A binder at this site has to cover exposed aromatic and aliphatic side chains while also satisfying the amides and charges scattered among them, on a surface assembled from loops, strands and a short helical stretch. The target is an alpha-L-arabinofuranosidase B arabinose-binding domain-containing protein from Actinomycetes, and the binder is a 66-residue minibinder. Every structure and every shift in binding described here is computed from a modelled interface, and none is measured.

Target sequence: MTRRPADGTPNFGIPVADGVTPYRLRSHNVADRYIRHWEFRGRIDANVTAPADSQFRIVTGLAGTGTVSLESTSNPGYYLRHKNYEIWVERNDGSTLYRNDASFFRPAGLADSTGVSFESFNFAGRYLRHDEQLLYVQVPSTATDRADATFHLE

Starting binder: MGYFESWNSPNDSPAVQELKRFHDEEFGALFEFLQARGVGRKASSAILERFIAAAKQRIRELRRAE

Backbone model:
């Protein structure tokens, strides 16, 4: 007897938001660096010595509507959110603005379809990306921009 | 490569810090106003992004004057 599990169907190589599994998010174009927080600022770094700082749970987006949010493993209840276009790890304050700022659509990576990108729920067309070490949301316009906005789940 | 001027700089003068604080309060108030008026998400984000752009321009001008 063979039945397909309702949740067991692959979503084209992108893990579902199960809320439990911690993931690291490796930069597509700076391949030894991972999204992490440092003093609550989102950034990419190599050799993250406190591993939980680079580990995030992918949860159902705080704004809903088919989005995800990225919860810090080292700071439960804190999520990556944009504020004035910068990415910070901040505690969920329950406000609608915070929930929107912390919610992202997760399309296939803009520079590599085996990866992922994160488009802001409320600032459409802006994607989570690194600029040097720091993380921002920005409208991609070049191949470099698209690469900066592409990450690989590990 | 797009470079963003850091919003949260430890070297900001008291005047720039106050402008940032005021901006953050007014941004939240603007968001609440738009939400209460039922302005759609696309139109709201366009307005809010212009508000951010204006604040960043004012910060640049203030820093140059210092």
């Amino acid at each position: 007897m063979t039945r397909r599990p309702a949740d067991g169907t692959p979503n084209f190589g992108i893990p579902v938001a199960d809320g439990v599994t911690p993931y690291r998010l490796r930069s597509h174009n700076v391949a030894d660096r991972y999204i992490r927080h440092w003093e609550f600022r989102g950034r990419i770094d190599a050799n993250v010595t406190a591993p939980a700082d680079s580990q995030f749970r992918i949860v159902t987006g705080l704004a809903g509507t088919g989005t995800v949010s990225l919860e810090s493993t080292s700071n439960p209840g804190y999520y990556l959110r944009h504020k004035n276009y910068e990415i910070w790890v901040e505690r969920n304050d329950g406000s609608t603005l915070y929930r929107n700022d912390a919610s992202f659509f997760r399309p296939a990576g803009l520079a590599d379809s085996t990866g992922v990108s994160f488009e802001s729920f409320n600032f459409a067309g802006r994607y989570l990306r690194h600029d040097e070490q720091l993380l921002y949301v920005q409208v991609p316009s070049t191949a470099t921009d698209r690469a900066d906005a592409t990450f690989h789940l590990e | 490569m797009g470079y963003f001027e850091s919003w949260n700089s430890p070297n900001d003068s008291p005047a720039v810090q106050e402008l940032k604080r005021f901006h953050d309060e007014e941004f939240g108030a603007l968001f609440e106003f738009l939400q209460a008026r039922g302005v759609g998400r696309k139109a709201s984000s366009a307005i809010l992004e212009r508000f951010i752009a204006a604040a960043k321009q004012r910060i640049r001008e203030l820093r140059r004057a210092e």

Residues numbered up to 66 below are the binder's, and all higher numbers are the target's. The binder starts with an N-terminal loop reaching toward target N84, E86, W88 and the region around D131. Helix 1 rests F27 and F31 against the T96/L97 patch. Helix 2 runs across the target's Y85 and F121–F123, with E49 forming a salt bridge to R126.

S6H, in the N-terminal loop, gives a predicted gain. The serine only grazes target E86, whereas the histidine lies against W88, plausibly because a flat imidazole offers the indole more surface. The binder also repositions: Y3 settles against K83 and N84 and F4 moves from Y136 to N84, while W7 gives up N84 and its backbone hydrogen bond to E86. The benefit may come from this whole rearrangement. S6H is carried forward as the running best.

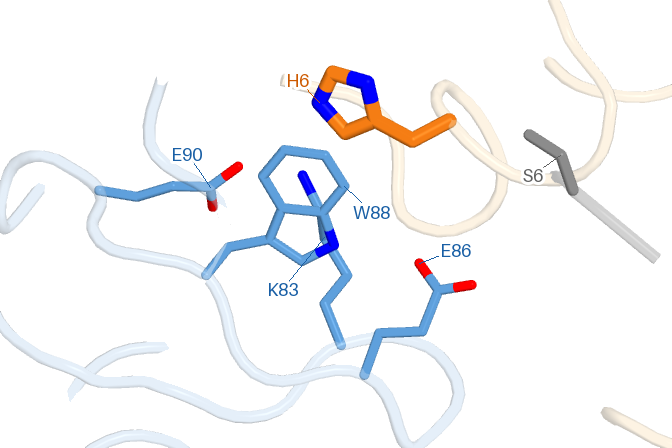
S6H near target K83, E86, W88 and E90, with the old binder laid onto the new pose, the old side chain gray, the new one orange and target residues blue. Here and below, any dashes link polar atoms that lie close in one sampled model; the text counts only contacts that most of the models share.

M1D is expected to hurt. The methionine at the tip of the loop brushes target K83 and E90, and the aspartate holds no lasting contact. The pose moves, taking Y3 and F4 off N84 and drawing F31 from T96 toward F121 and N122. A carboxylate may be unwelcome near E90, though this is only an inference. M1 stays.

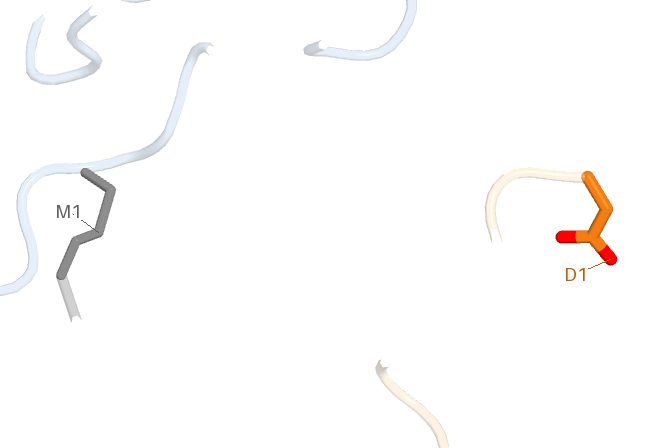
M1D, with the old binder laid onto the new pose and no target residue near enough to draw.

With E66Q, computed binding is essentially unchanged. Neither side chain engages the target from the binder's C-terminus, so removing the charge has little to act on. The change is not kept.

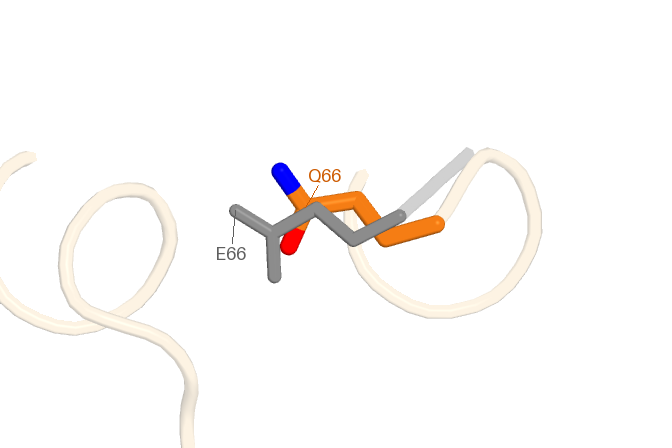
E66Q, with no target residue within drawing range.

R41L+S45D+E49R brings a large predicted loss, and the model can no longer place the binder reliably. All three positions are on the contact face of helix 2. In the running best, R41 lies against target F105, F121 and N122 and hydrogen-bonds to the F121 backbone, S45 sits against F123, and E49 engages Y85, F123 and R126. Leucine cannot make the arginine's hydrogen bond, aspartate puts a charge beside an aromatic ring, and arginine at 49 would face another arginine. Any of these could contribute, and the set is dropped.

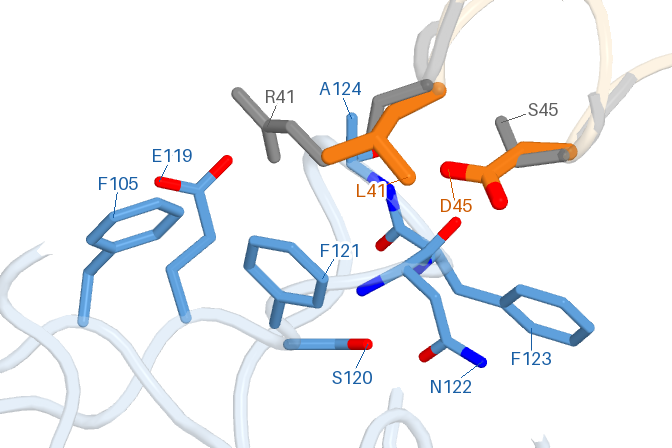
R41L and S45D laid onto the earlier design's pose, beside target F105 and E119 through A124.

S45V alone sends computed binding sharply down, again leaving no trustworthy pose. The serine sits in the middle of the helix 2 face, against target F123. Valine might seem a natural partner for a phenyl ring, but it branches close to the backbone and has no hydroxyl. The likely reading is that this spot is tight, needs a polar group, or both. S45 is retained.

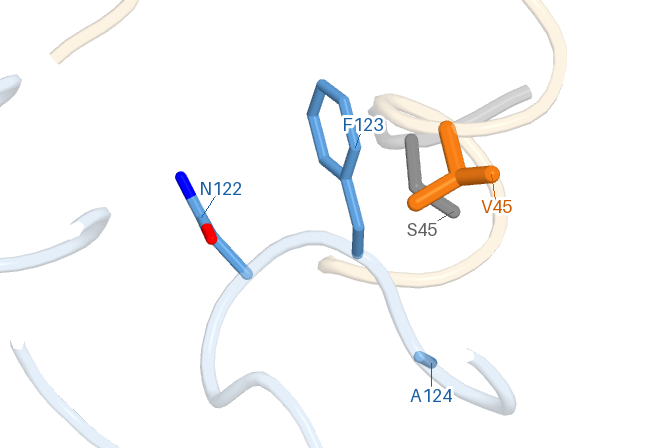
S45V laid onto the earlier design's pose, next to target N122, F123 and A124.

F31Y, in helix 1, is predicted to be helpful. The ring keeps its place on target T96 and L97, and the tyrosine now also reaches N100 and N122 and hydrogen-bonds to them. A hydroxyl appears to suit a hydrophobic patch rimmed by amides. Nearby, R41 trades its packing on F121 and N122 for contact with A124, a salt bridge to E119 and a hydrogen bond to the S120 backbone, while E49 loses its hydrogen bond to Y85. The running best now carries S6H+F31Y.

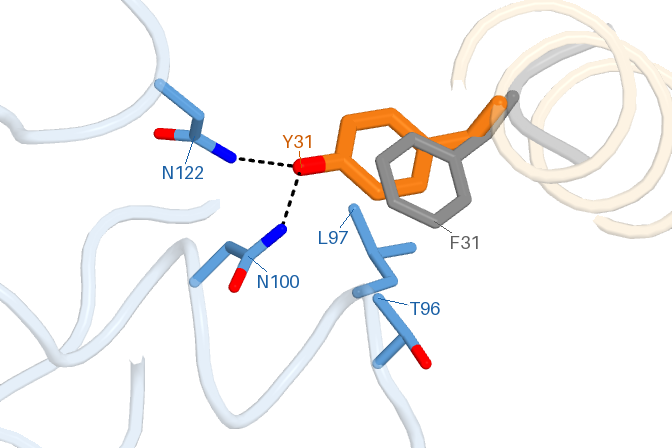
F31Y among target T96, L97, N100 and N122.

For F4Y+Y31F+I52T, the predicted loss is large and no dependable pose emerges. Before the changes, F4 in the loop touches target N84, Y31 bonds to N100 and N122, and I52 in helix 2 rests on Y85 and F123. Reverting Y31 removes its hydrogen bonds, but earlier designs dock with phenylalanine there, so the other changes probably contribute. Threonine would cover the target's rings less well than isoleucine, although its effect cannot be separated from that of F4Y. None is adopted.

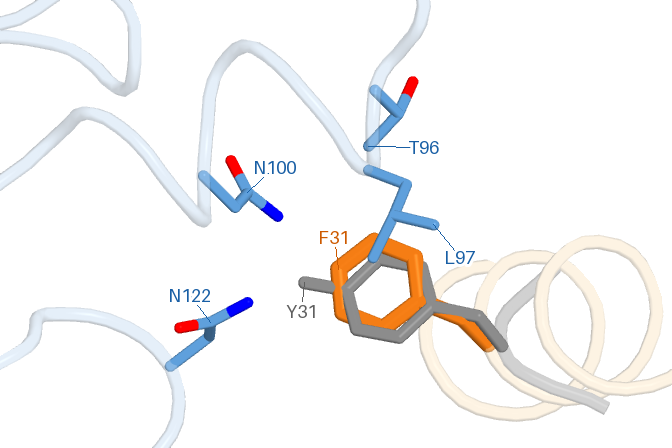
Y31F laid onto the earlier design's pose, with target T96, L97, N100 and N122.

Q57E is predicted to be harmless, with no benefit either. This helix 2 position has no persistent target contact as an amide or as an acid, and the running best keeps Q57.

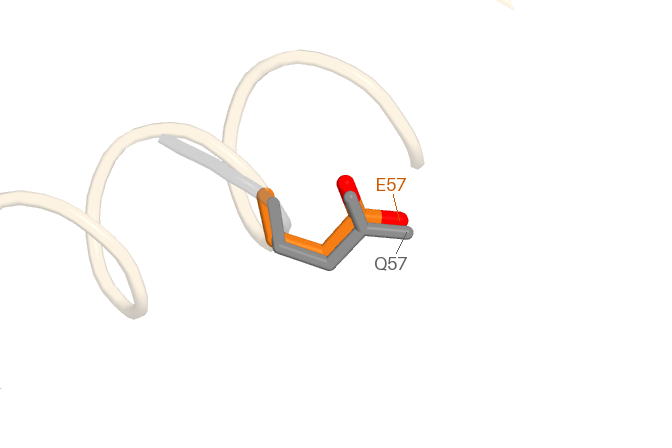
Q57E, with no target residue close enough to show.

Computed binding also holds level with A15E. Position 15 in helix 1 stays clear of the target even with the longer, charged side chain, and the alanine remains.

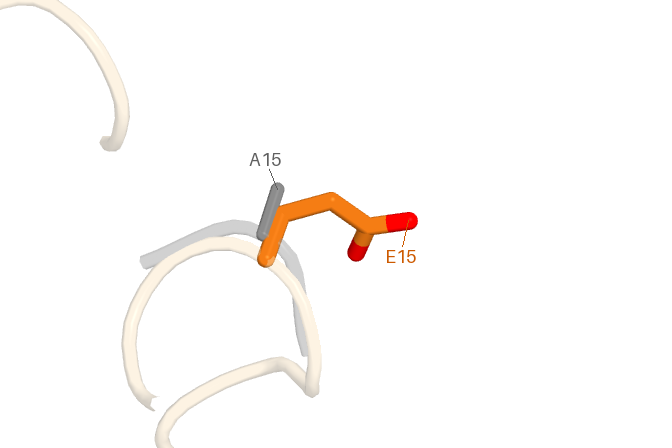
A15E, with no target residue in range to draw.

A54S makes no appreciable predicted difference. The added hydroxyl on helix 2 finds no partner on the target, and the alanine has no contact to lose. It is not carried forward.

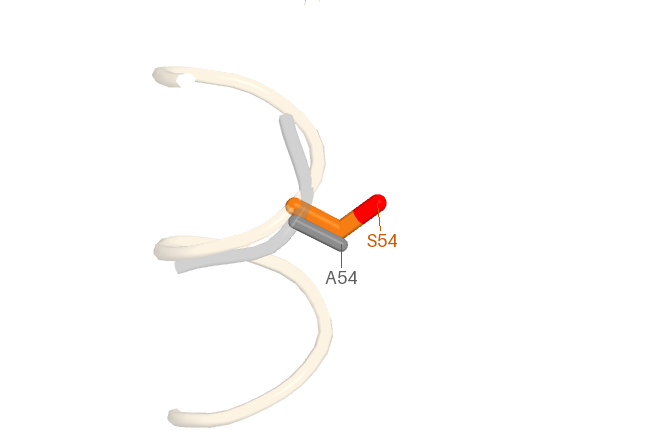
A54S, with no nearby target residue to display.

E32W+R41I+S45M is expected to hurt badly, and the binder's placement becomes uncertain. E32 in helix 1 only skims target T96 and L97, but the helix 2 positions are closely engaged. R41 pairs with E119 and bonds to the backbone of S120 and F121, and in the running best S45 hydrogen-bonds to the backbone of N122 and A124. Isoleucine and methionine cannot reproduce this polar network, and methionine needs more room than serine. That agrees with S45V, though blame cannot be divided among the three changes. All are discarded.

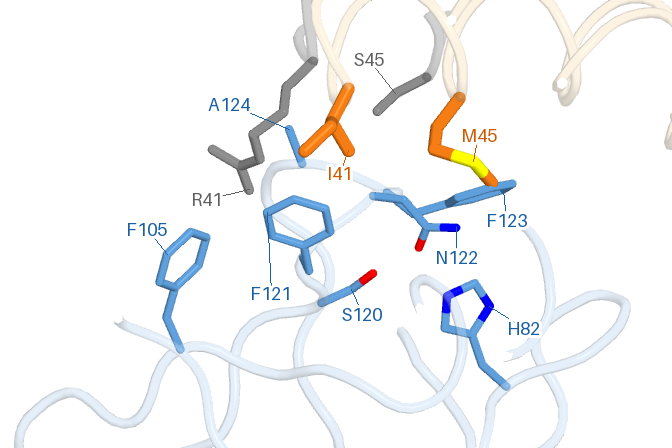
R41I and S45M laid onto the earlier design's pose, near target H82, F105 and S120 through A124.

Computed binding goes down with H6W. Histidine lies on target W88, but the tryptophan ends up at N84 in a shifted pose, and neighbouring W7 takes over W88 and contacts E86. G2 loses its backbone hydrogen bond to K83, and Y3 comes off K83 and N84. Since histidine outperforms both serine and tryptophan, the inference is that a modest ring reaches W88 without displacing the rest of the loop. H6 stays.

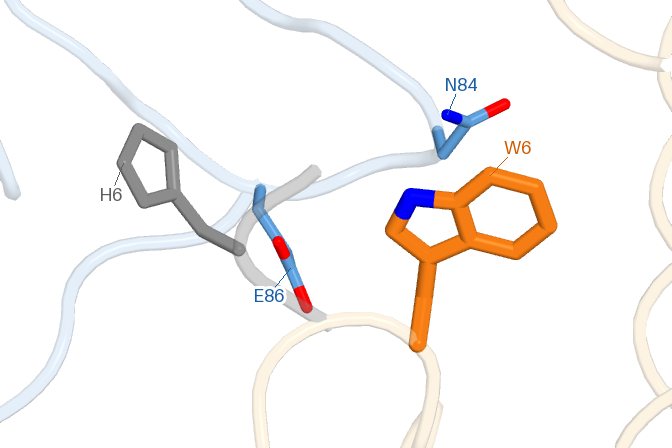
H6W near target N84 and E86, with the old binder laid onto the new pose.

E49L produces a predicted loss. Leucine still lies against target Y85 and F123, as the glutamate does, but the salt bridge to R126 is gone. R41 picks up contact with F121, which does not make up the difference. Despite the aromatic surroundings, the charge at this helix 2 position appears to matter, and E49 is kept.

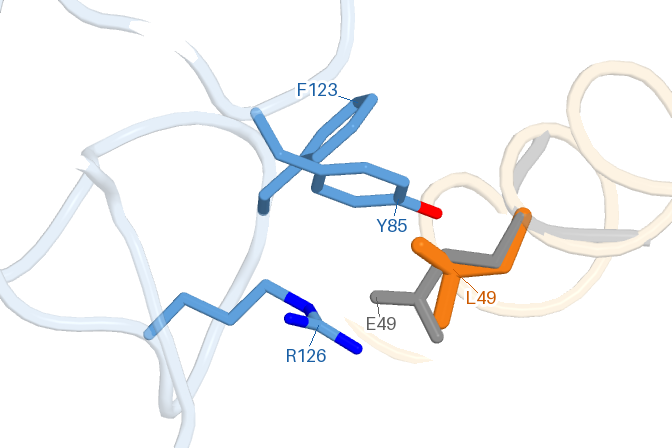
E49L beside target Y85, F123 and R126.

W7F+G28V+A65S is expected to help. Position 7 in the loop only brushes target N84 with either ring, V28 in helix 1 adds a faint touch on L97 where glycine has none, and position 65 remains off the interface. The clearer differences lie elsewhere in the loop. Y3 gains a hydrogen bond to the N84 backbone and E5 forms a salt bridge with K83, although E5 also nears the like charge of E90 and F4 leaves N84. The loop may simply seat better, but no single change can be credited. All three join the running best.

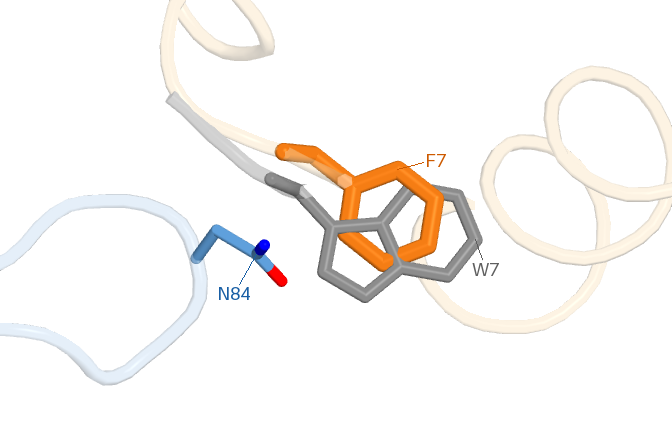
W7F next to target N84.

E49D leaves computed binding about where it is. The shorter acid keeps the salt bridge to target R126 and hydrogen-bonds to Y85, while giving up the glutamate's packing on Y85 and F123. In the loop, E5 is no longer close to E90. Read alongside E49L, this suggests that negative charge matters more at 49 than side-chain length. With no gain, the running best retains glutamate.

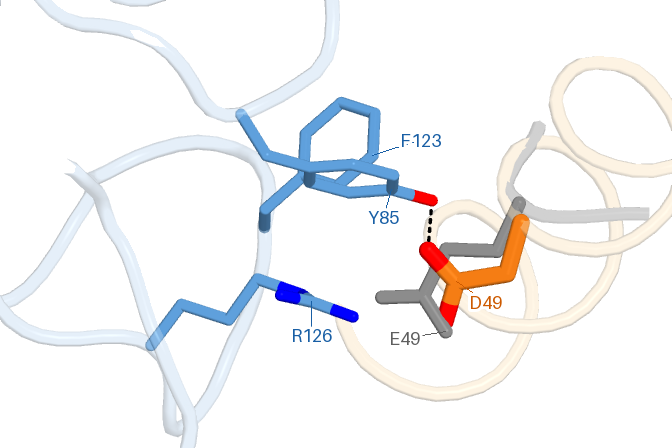
E49D with target Y85, F123 and R126.

G2N is predicted to be harmful. The glycine's backbone hydrogen-bonds to target K83, whereas the asparagine makes only glancing contact with it. M1 finds L97, but this does not compensate. Glycine may allow a backbone shape or close approach that a side chain hinders, and G2 stays.

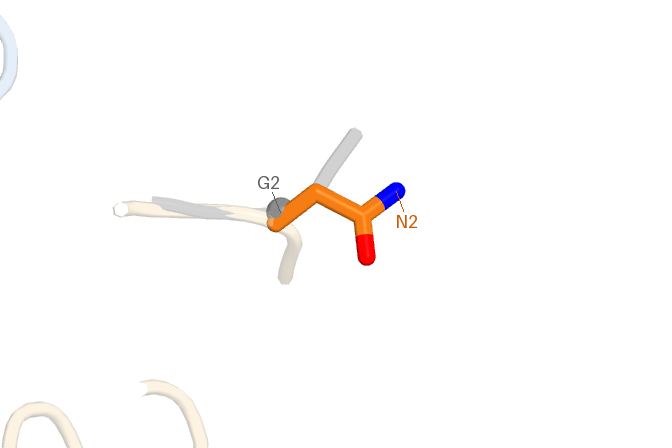
G2N, with no target residue close enough to be drawn.

Y31L causes a large predicted loss. Leucine still covers target T96 and L97, but makes neither the contacts nor the hydrogen bonds with N100 and N122. The loop's G2 and E5 also lose their hold on K83, and new contacts from E49 to Y85 and R126 do not offset this. As with phenylalanine, hydrophobic contact alone seems to fall short of what tyrosine supplies. Y31 is retained.

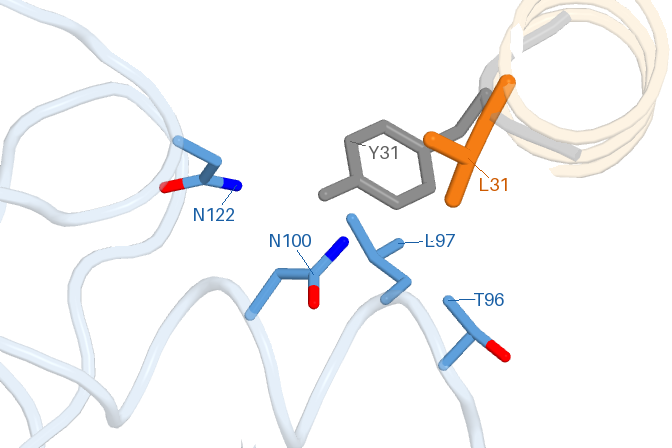
Y31L against target T96, L97, N100 and N122.

The best design overall carries S6H+W7F+G28V+F31Y+A65S. Its computed binding is far better than that of the starting binder, and its interface is predicted with confidence.

Final binder: MGYFEHFNSPNDSPAVQELKRFHDEEFVALYEFLQARGVGRKASSAILERFIAAAKQRIRELRRSE

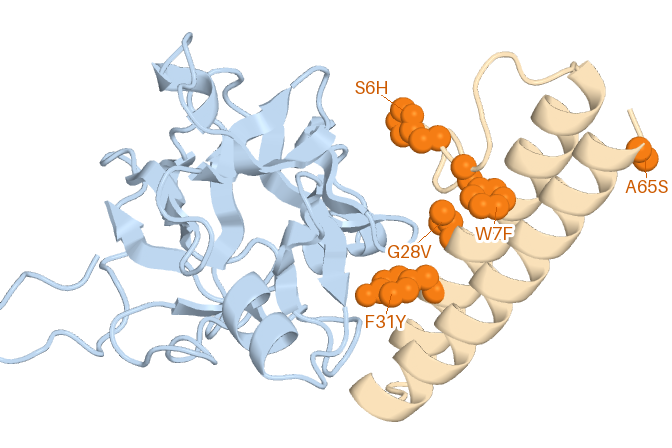
The whole final complex, with the target pale blue, the binder pale orange and side chains that differ from the start shown as orange spheres.

The predictions favor a binder that combines hydrophobic cover with well-placed polar groups. On helix 1, position 31 does best as tyrosine, with its ring on target T96 and L97 and its hydroxyl at N100 and N122, while F27 adds cover on L97. On helix 2, they favor a small serine at 45 against F123 and an acid of either length at 49 for R126. R41 ties into E119 and the S120/F121 backbone, L48 lies on F123, I52 lies on Y85 and F123, and K56 hydrogen-bonds to N84. These four roles rest mainly on modelled contacts, since none of these positions is changed alone.

In the N-terminal loop, the predictions favor glycine at 2 for the backbone bond to target K83 and histidine at 6 for W88, with Y3 and E5 also holding the K83/N84 edge. They argue against aspartate at 1, asparagine at 2, tryptophan at 6, loss of the tyrosine at 31, a larger side chain at 45 and removal of the acid at 49. The changes tried alone at positions 15, 54, 57 and 66, all away from the target, offer no predicted advantage.